An isoleucine lies at the heart of this site on a YcfA family protein, on a stretch of strands that also carries several valines and a pair of arginines. The binder is a 117-residue nanobody.

Target sequence: MSKLPVVSGKELVNALEKVGFVVVRQKGSHVSLQKITSEGTYRTVVPLHTKLAKGTLLDILHQTGLSKEELIDLL

Starting nanobody: QLQLVESGGGLVQAGGSLRLSCTASGSYEIMGWFRQGPGKEREFVAVITREGGSTYYVDSVKGRFTISRDNAKNTLYLQMNSLKSEDTAVYYCAADVYIGRKYYLYWGKGTRVTVSS

Structure prediction before any mutation:
């Protein structure tokens, strides 16, 4: 049921930028992103690993409100 | 005291240009513009970050609107070119503000833009 894609941090940042997230700062290998909506702000931190751990990716999807399917469409 | 004060709205003919300003009482990591057209819900227009100046625009304004900021003056701008009647709206400045270990989205009172044909 859960076919979570294998993605790098850079690929995930690029996907998030397509749906209105912007990089607000980068400190070393971590990128902080935010998306402002009329109801509030989504926030996440993406580590720039060449392969994100599945748990990390799931946490970021939860924080950003993206489904697995939406992420796949943005890659 | 938190303040976001928009200015620069007015009446303009289709195809024209207008520049909105928003003076903020502080320096915020992310600021943006929203608008509310007649009978519509408030919609996102554009956002800009303090660091690096990263931007994002709603598709309907891409290539026509430019968001910018002057961090020394805590002022946010929206240059609106090639205006269309559908751009008629009240434009709101917004900032994401950190208070009490939480972030809140704050709004100005808005500035009205009317695009006549």
């Amino acid at each position: 049921m859960s076919k979570l894609p294998v993605v790098s941090g850079k690929e995930l940042v690029n996907a998030l930028e397509k749906v209105g997230f912007v990089v607000v700062r980068q400190k070393g290998s971590h990128v902080s992103l935010q998306k402002i909506t009329s109801e509030g702000t989504y926030r996440t931190v993406v580590p720039l690993h060449t392969k994100l751990a599945k748990g990390t990716l799931l946490d970021i999807l939860h924080q950003t409100g993206l489904s697995k399917e939406e992420l796949i469409d943005l890659l | 005291q938190l303040q976001l004060v928009e200015s620069g709205g007015g009446l303009v003919q289709a195809g024209g240009s207008l520049r909105l300003s928003c003076t903020a009482s502080g320096s915020y990591e992310i600021m943006g513009w929203f608008r509310q057209g007649p009978g519509k819900e408030r919609e996102f227009v554009a956002v800009i970050t303090r660091e690096g100046g990263s931007t994002y625009y709603v598709d309907s304004v891409k290539g026509r609107f430019t968001i910018s900021r002057d961090n020394a003056k805590n002022t946010l701008y929206l240059q609106m070119n090639s205006l269309k009647s559908e751009d008629t709206a009240v434009y709101y400045c917004a900032a994401d503000v950190y208070i009490g270990r939480k972030y809140y989205l704050y709004w100005g009172k808005g500035t009205r833009v009317t695009v006549s044909s």

Every structure and outcome here is a computed prediction, untested by experiment. Numbering runs sequentially along each chain, with no antibody scheme. Each mutant makes one swap in the best nanobody so far, the reference, and a swap carries forward only if it improves the prediction.

Problem: How is binding affected by L105→Q?

Solution: Very positively, the model predicts. Leucine, late in the nanobody's CDR3 loop, rests against the target's I36 and S38. Glutamine instead hydrogen-bonds to the backbone of T37 and touches G40, suggesting that this turn in the target suits a polar partner. The mutant becomes the reference.

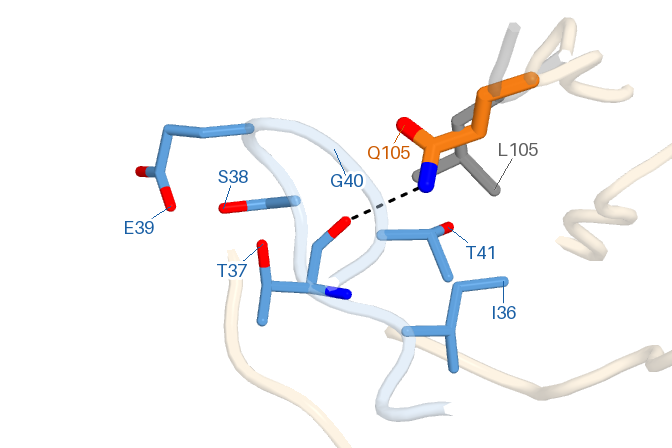
L105→Q beside target residues I36 to T41, with the old side chain gray, the new one orange and the target's residues blue. Here and below, any dashes link polar atoms that lie close in one sampled model; the text counts only contacts that most of the models share.

Problem: So if I introduce D96→Q, does binding go down?

Solution: Yes, predicted binding drops sharply. Aspartate, early in CDR3, hydrogen-bonds to the target's T41 and forms a salt bridge with R43. Glutamine hydrogen-bonds to both, so the missing charge is the likely cost.

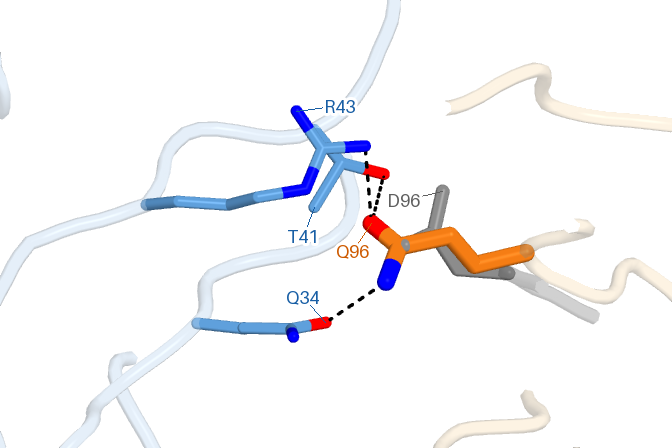
D96→Q with the target's Q34, T41 and R43.

Problem: Is the A95→F mutant a weaker or stronger partner for the target?

Solution: Much weaker, by prediction. Alanine, at the base of CDR3, only grazes the target's I36. With phenylalanine the model finds no convincing complex, perhaps because the ring has no room.

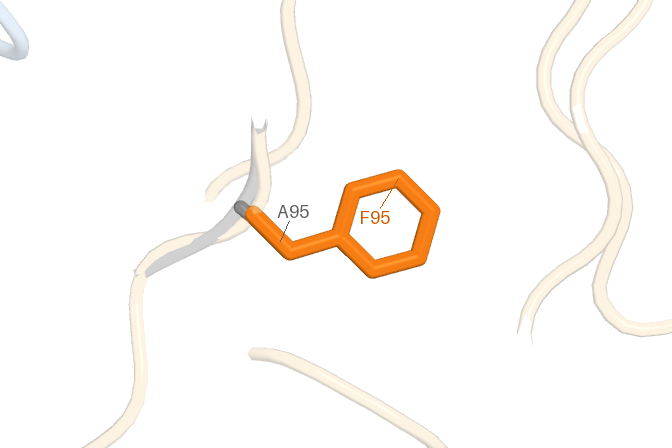
A95→F laid onto the reference's pose, with no target residue close enough to draw.

Problem: How is binding affected by Q105→E?

Solution: Very negatively, in the model, and no dependable pose emerges. Glutamate has glutamine's shape but adds a charge and cannot donate a hydrogen bond, which probably makes it a poor match for the target's T37 backbone.

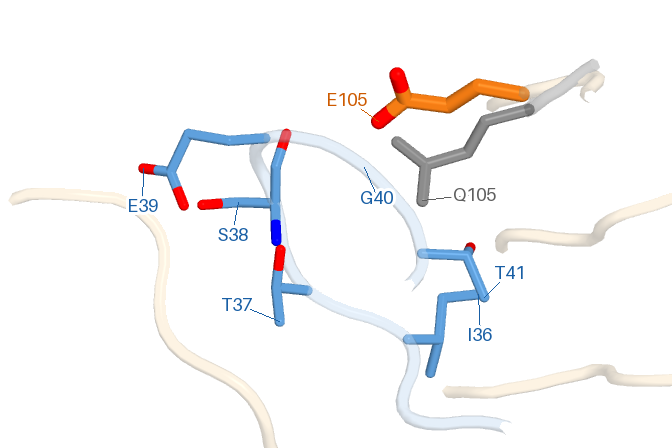
Q105→E laid onto the reference's pose, near target residues I36 to T41.

Problem: If I introduce T49→S, does binding go down?

Solution: No, it is predicted to go up. Threonine in CDR2 leans on the target's V22 and V24. Serine keeps the V24 contact and hydrogen-bonds to the backbone of V23, so shedding a methyl group may let the hydroxyl reach the strand. The nanobody's I30 also shifts from the target's V22 to V24 and I36. This swap joins Q105 in the reference.

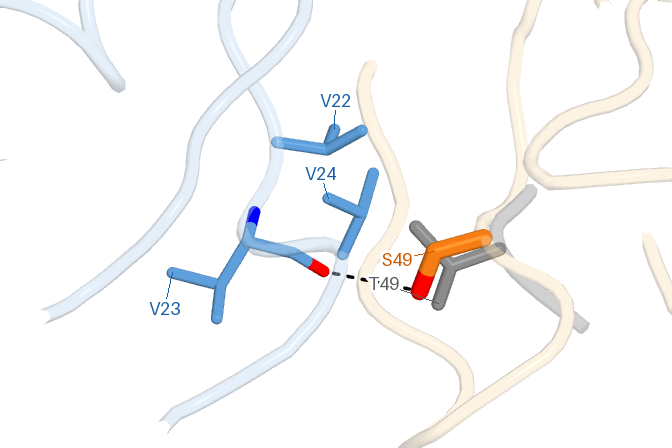
T49→S with the target's V22, V23 and V24.

Problem: Is the T55→A mutant a weaker or stronger partner?

Solution: Weaker, the prediction suggests. Threonine and alanine, at the end of CDR2, both merely brush the target's V22, so the contacts do not explain the loss.

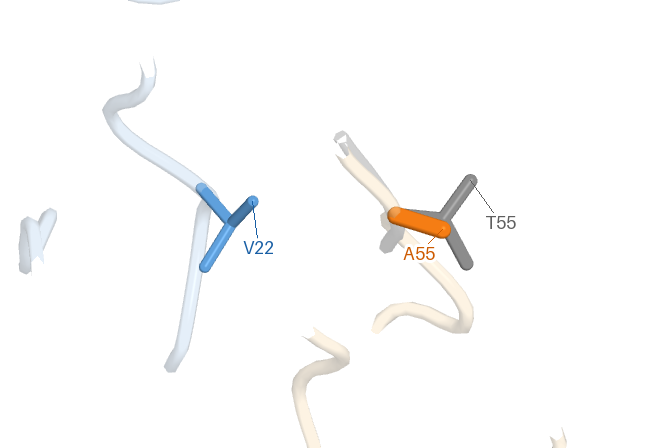
T55→A beside the target's V22.

Problem: What does E29→I do to binding?

Solution: It greatly weakens predicted binding. Glutamate in CDR1 makes a salt bridge with the target's R25 and a hydrogen bond with Q34. An isoleucine side chain can make neither, and the nanobody's placement becomes uncertain.

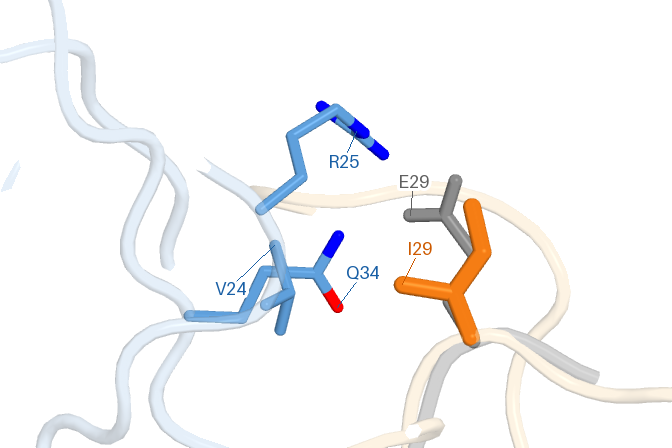
E29→I laid onto the reference's pose, with the target's V24, R25 and Q34.

Problem: If I introduce E29→L, does binding go down?

Solution: Yes, steeply in the model, again without a reliable pose. Differently shaped hydrophobic side chains fare alike, which points to the lost polar pairing with the target's R25 and Q34.

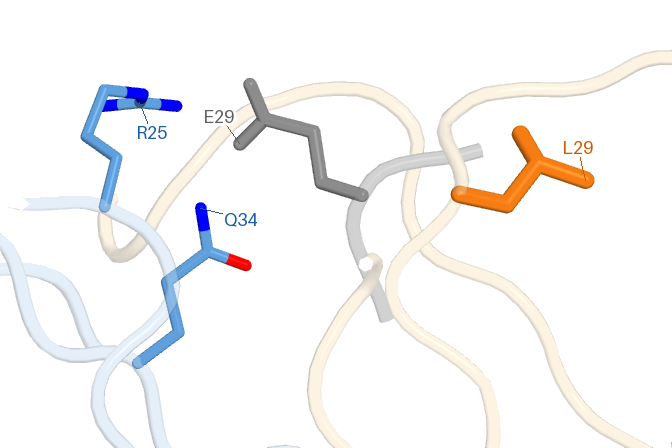
E29→L laid onto the reference's pose, with the target's R25 and Q34.

Problem: Does D96→L make a weaker or stronger partner?

Solution: A far weaker one, as computed. Leucine touches the target's Q34, I36, T41 and R43, but gives up aspartate's hydrogen bond and salt bridge. Broader packing apparently cannot replace a negative charge beside that arginine.

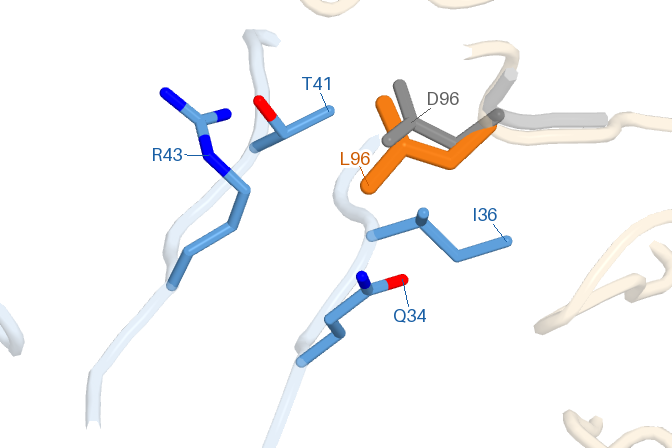
D96→L with the target's Q34, I36, T41 and R43.

Problem: How is binding affected by Q105→E, now that the nanobody carries S49?

Solution: Very negatively again, the model says. Glutamine here hydrogen-bonds to the target's T41 as well as the T37 backbone, while glutamate yields no trustworthy complex. The neutral amide seems to matter in both backgrounds.

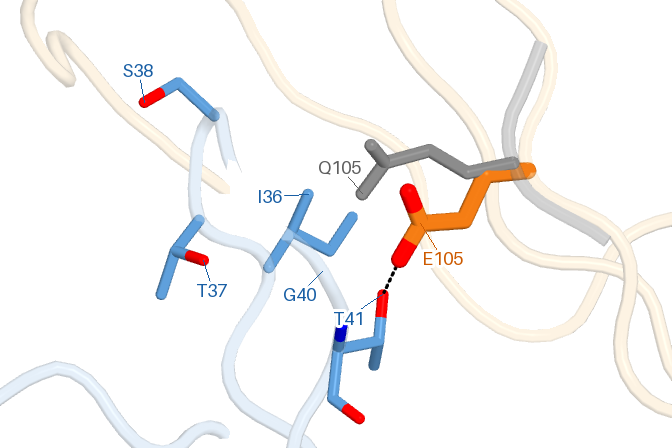
Q105→E with the target's I36, T37, S38, G40 and T41.

Problem: So if I introduce S54→L, does binding go down?

Solution: Yes, a large drop is predicted. This CDR2 serine sits against the target's V22 and hydrogen-bonds to the V23 backbone. Leucine only packs against V23, and the lost bond is a plausible cause.

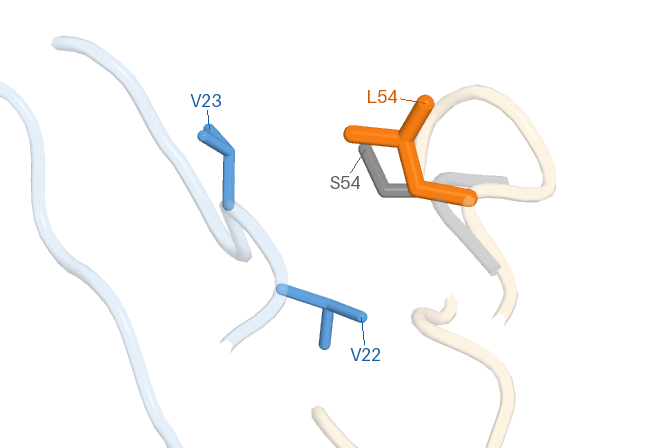
S54→L with the target's V22 and V23.

Problem: Is the Q105→L mutant a weaker or stronger partner?

Solution: Weaker, it appears from the model. The starting leucine returns to the target's I36 and S38, giving up the hydrogen bonds to T37 and T41. The nanobody's S49 also loses its bond to the target's V23, so the effect may spread across the interface.

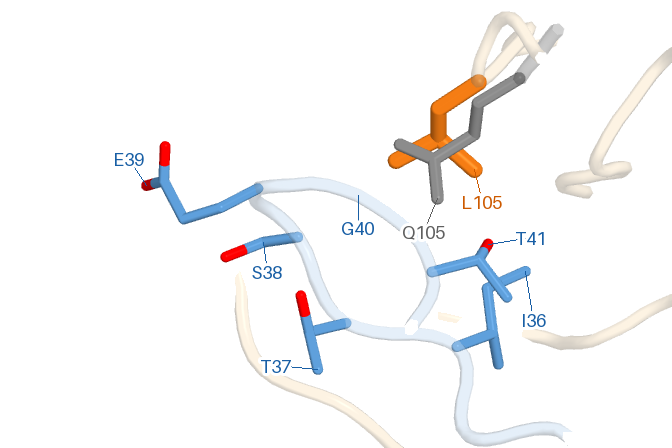
Q105→L beside target residues I36 to T41.

Problem: How does S49→L affect binding?

Solution: Very negatively, by prediction, with no clear pose. Leucine lacks the hydroxyl that bonds to the target's V23 backbone, and is probably too big for a spot where serine outdoes threonine.

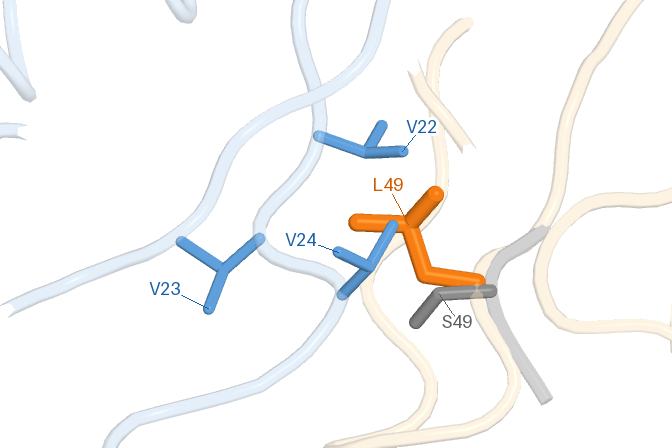
S49→L laid onto the reference's pose, with the target's V22, V23 and V24.

Problem: If I introduce G52→V, does binding go down?

Solution: No, modelled binding goes up. Glycine in CDR2 has no lasting contact with the target, whereas valine settles against the target's V23. It seems to add hydrophobic contact without costing a hydrogen bond. The reference now carries V52 too.

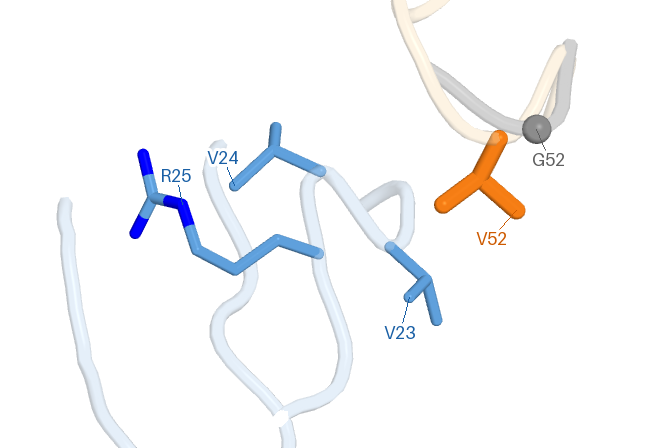
G52→V with the target's V23, V24 and R25.

Problem: Is the S49→F mutant a weaker or stronger partner?

Solution: Far weaker, according to the model, which cannot place it with confidence. As with leucine, a bulky side chain presumably crowds the target's V24 while forfeiting serine's bond to the V23 backbone.

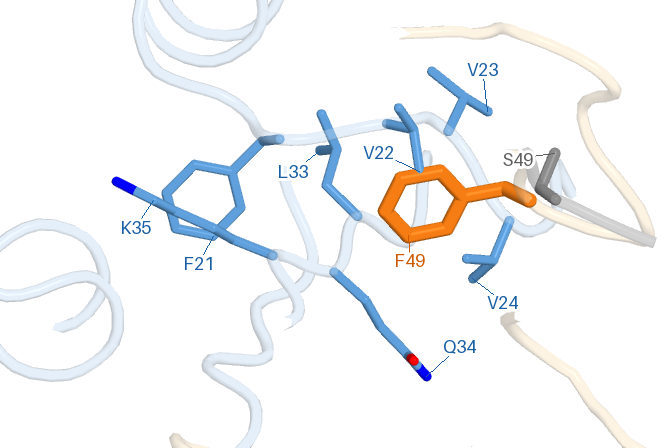
S49→F laid onto the reference's pose, with target residues F21 to V24 and L33 to K35.

Problem: How is binding affected by V47→I?

Solution: Negatively, the model predicts. Just before CDR2, valine and isoleucine both lie against the target's V22 and I36. The extra carbon may fit less well, but the contacts show no reason.

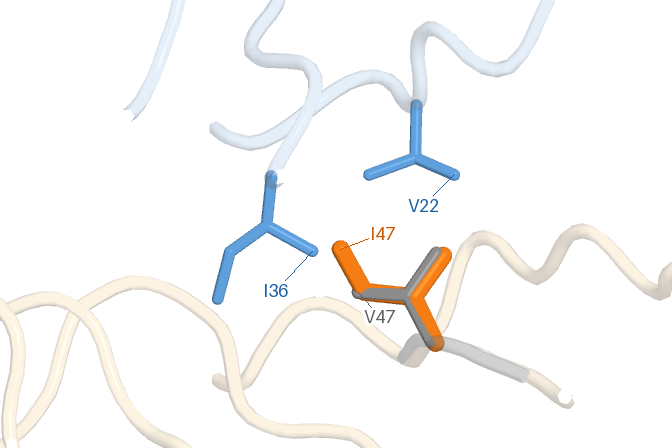
V47→I with the target's V22 and I36.

Problem: If I introduce Y56→A, does binding go down?

Solution: Yes, it is expected to drop. Tyrosine, just past CDR2, covers the target's K18, V19 and G20 at the end of a helix and hydrogen-bonds to the K18 backbone. Alanine touches only G20, so it is probably too short for the job.

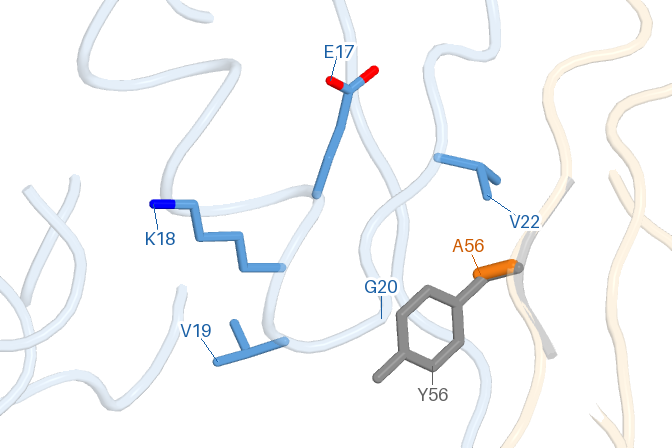
Y56→A with target residues E17 to G20 and V22.

The best design overall combines T49→S/G52→V/L105→Q. It is predicted to bind far better than the start, with a confidently modelled interface.

Final nanobody: QLQLVESGGGLVQAGGSLRLSCTASGSYEIMGWFRQGPGKEREFVAVISREVGSTYYVDSVKGRFTISRDNAKNTLYLQMNSLKSEDTAVYYCAADVYIGRKYYQYWGKGTRVTVSS

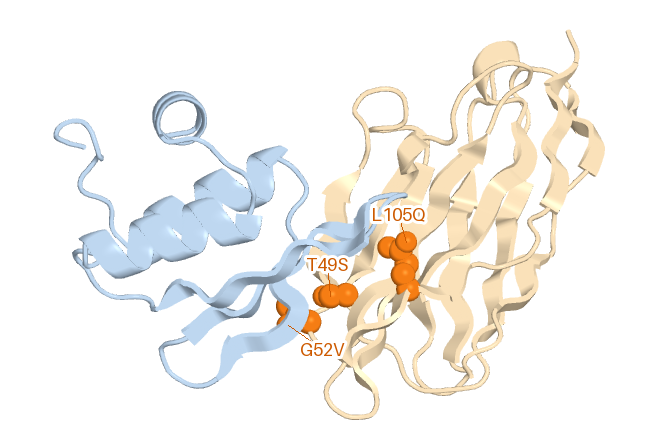
The whole final complex, with the target pale blue, the nanobody pale orange and the side chains that differ from the start as orange spheres.

So what does this target want? The predictions favor acidic side chains facing its arginines: the nanobody's E29 for R25 and D96 for R43. They also favor neutral polar partners for its backbone, with the small S49 and S54 at the target's V23, and Q105 at its T37.

Around those bonds, the favored packing comes from the nanobody's V47 against the target's V22 and I36, V52 against V23, and Y56 across the helix end. Threonine is preferred to alanine at 55, for unclear reasons. The nanobody's I30, F34, Y103 and W107 also line the interface, though no mutant tests them.

The predictions argue against extra bulk at nanobody positions 47, 49 and 95, a negative charge at 105, and trimming Y56 to alanine. Above all, they discourage trading a salt bridge or backbone hydrogen bond for a hydrophobic side chain: added packing pays here at a position that had no steady contact to lose.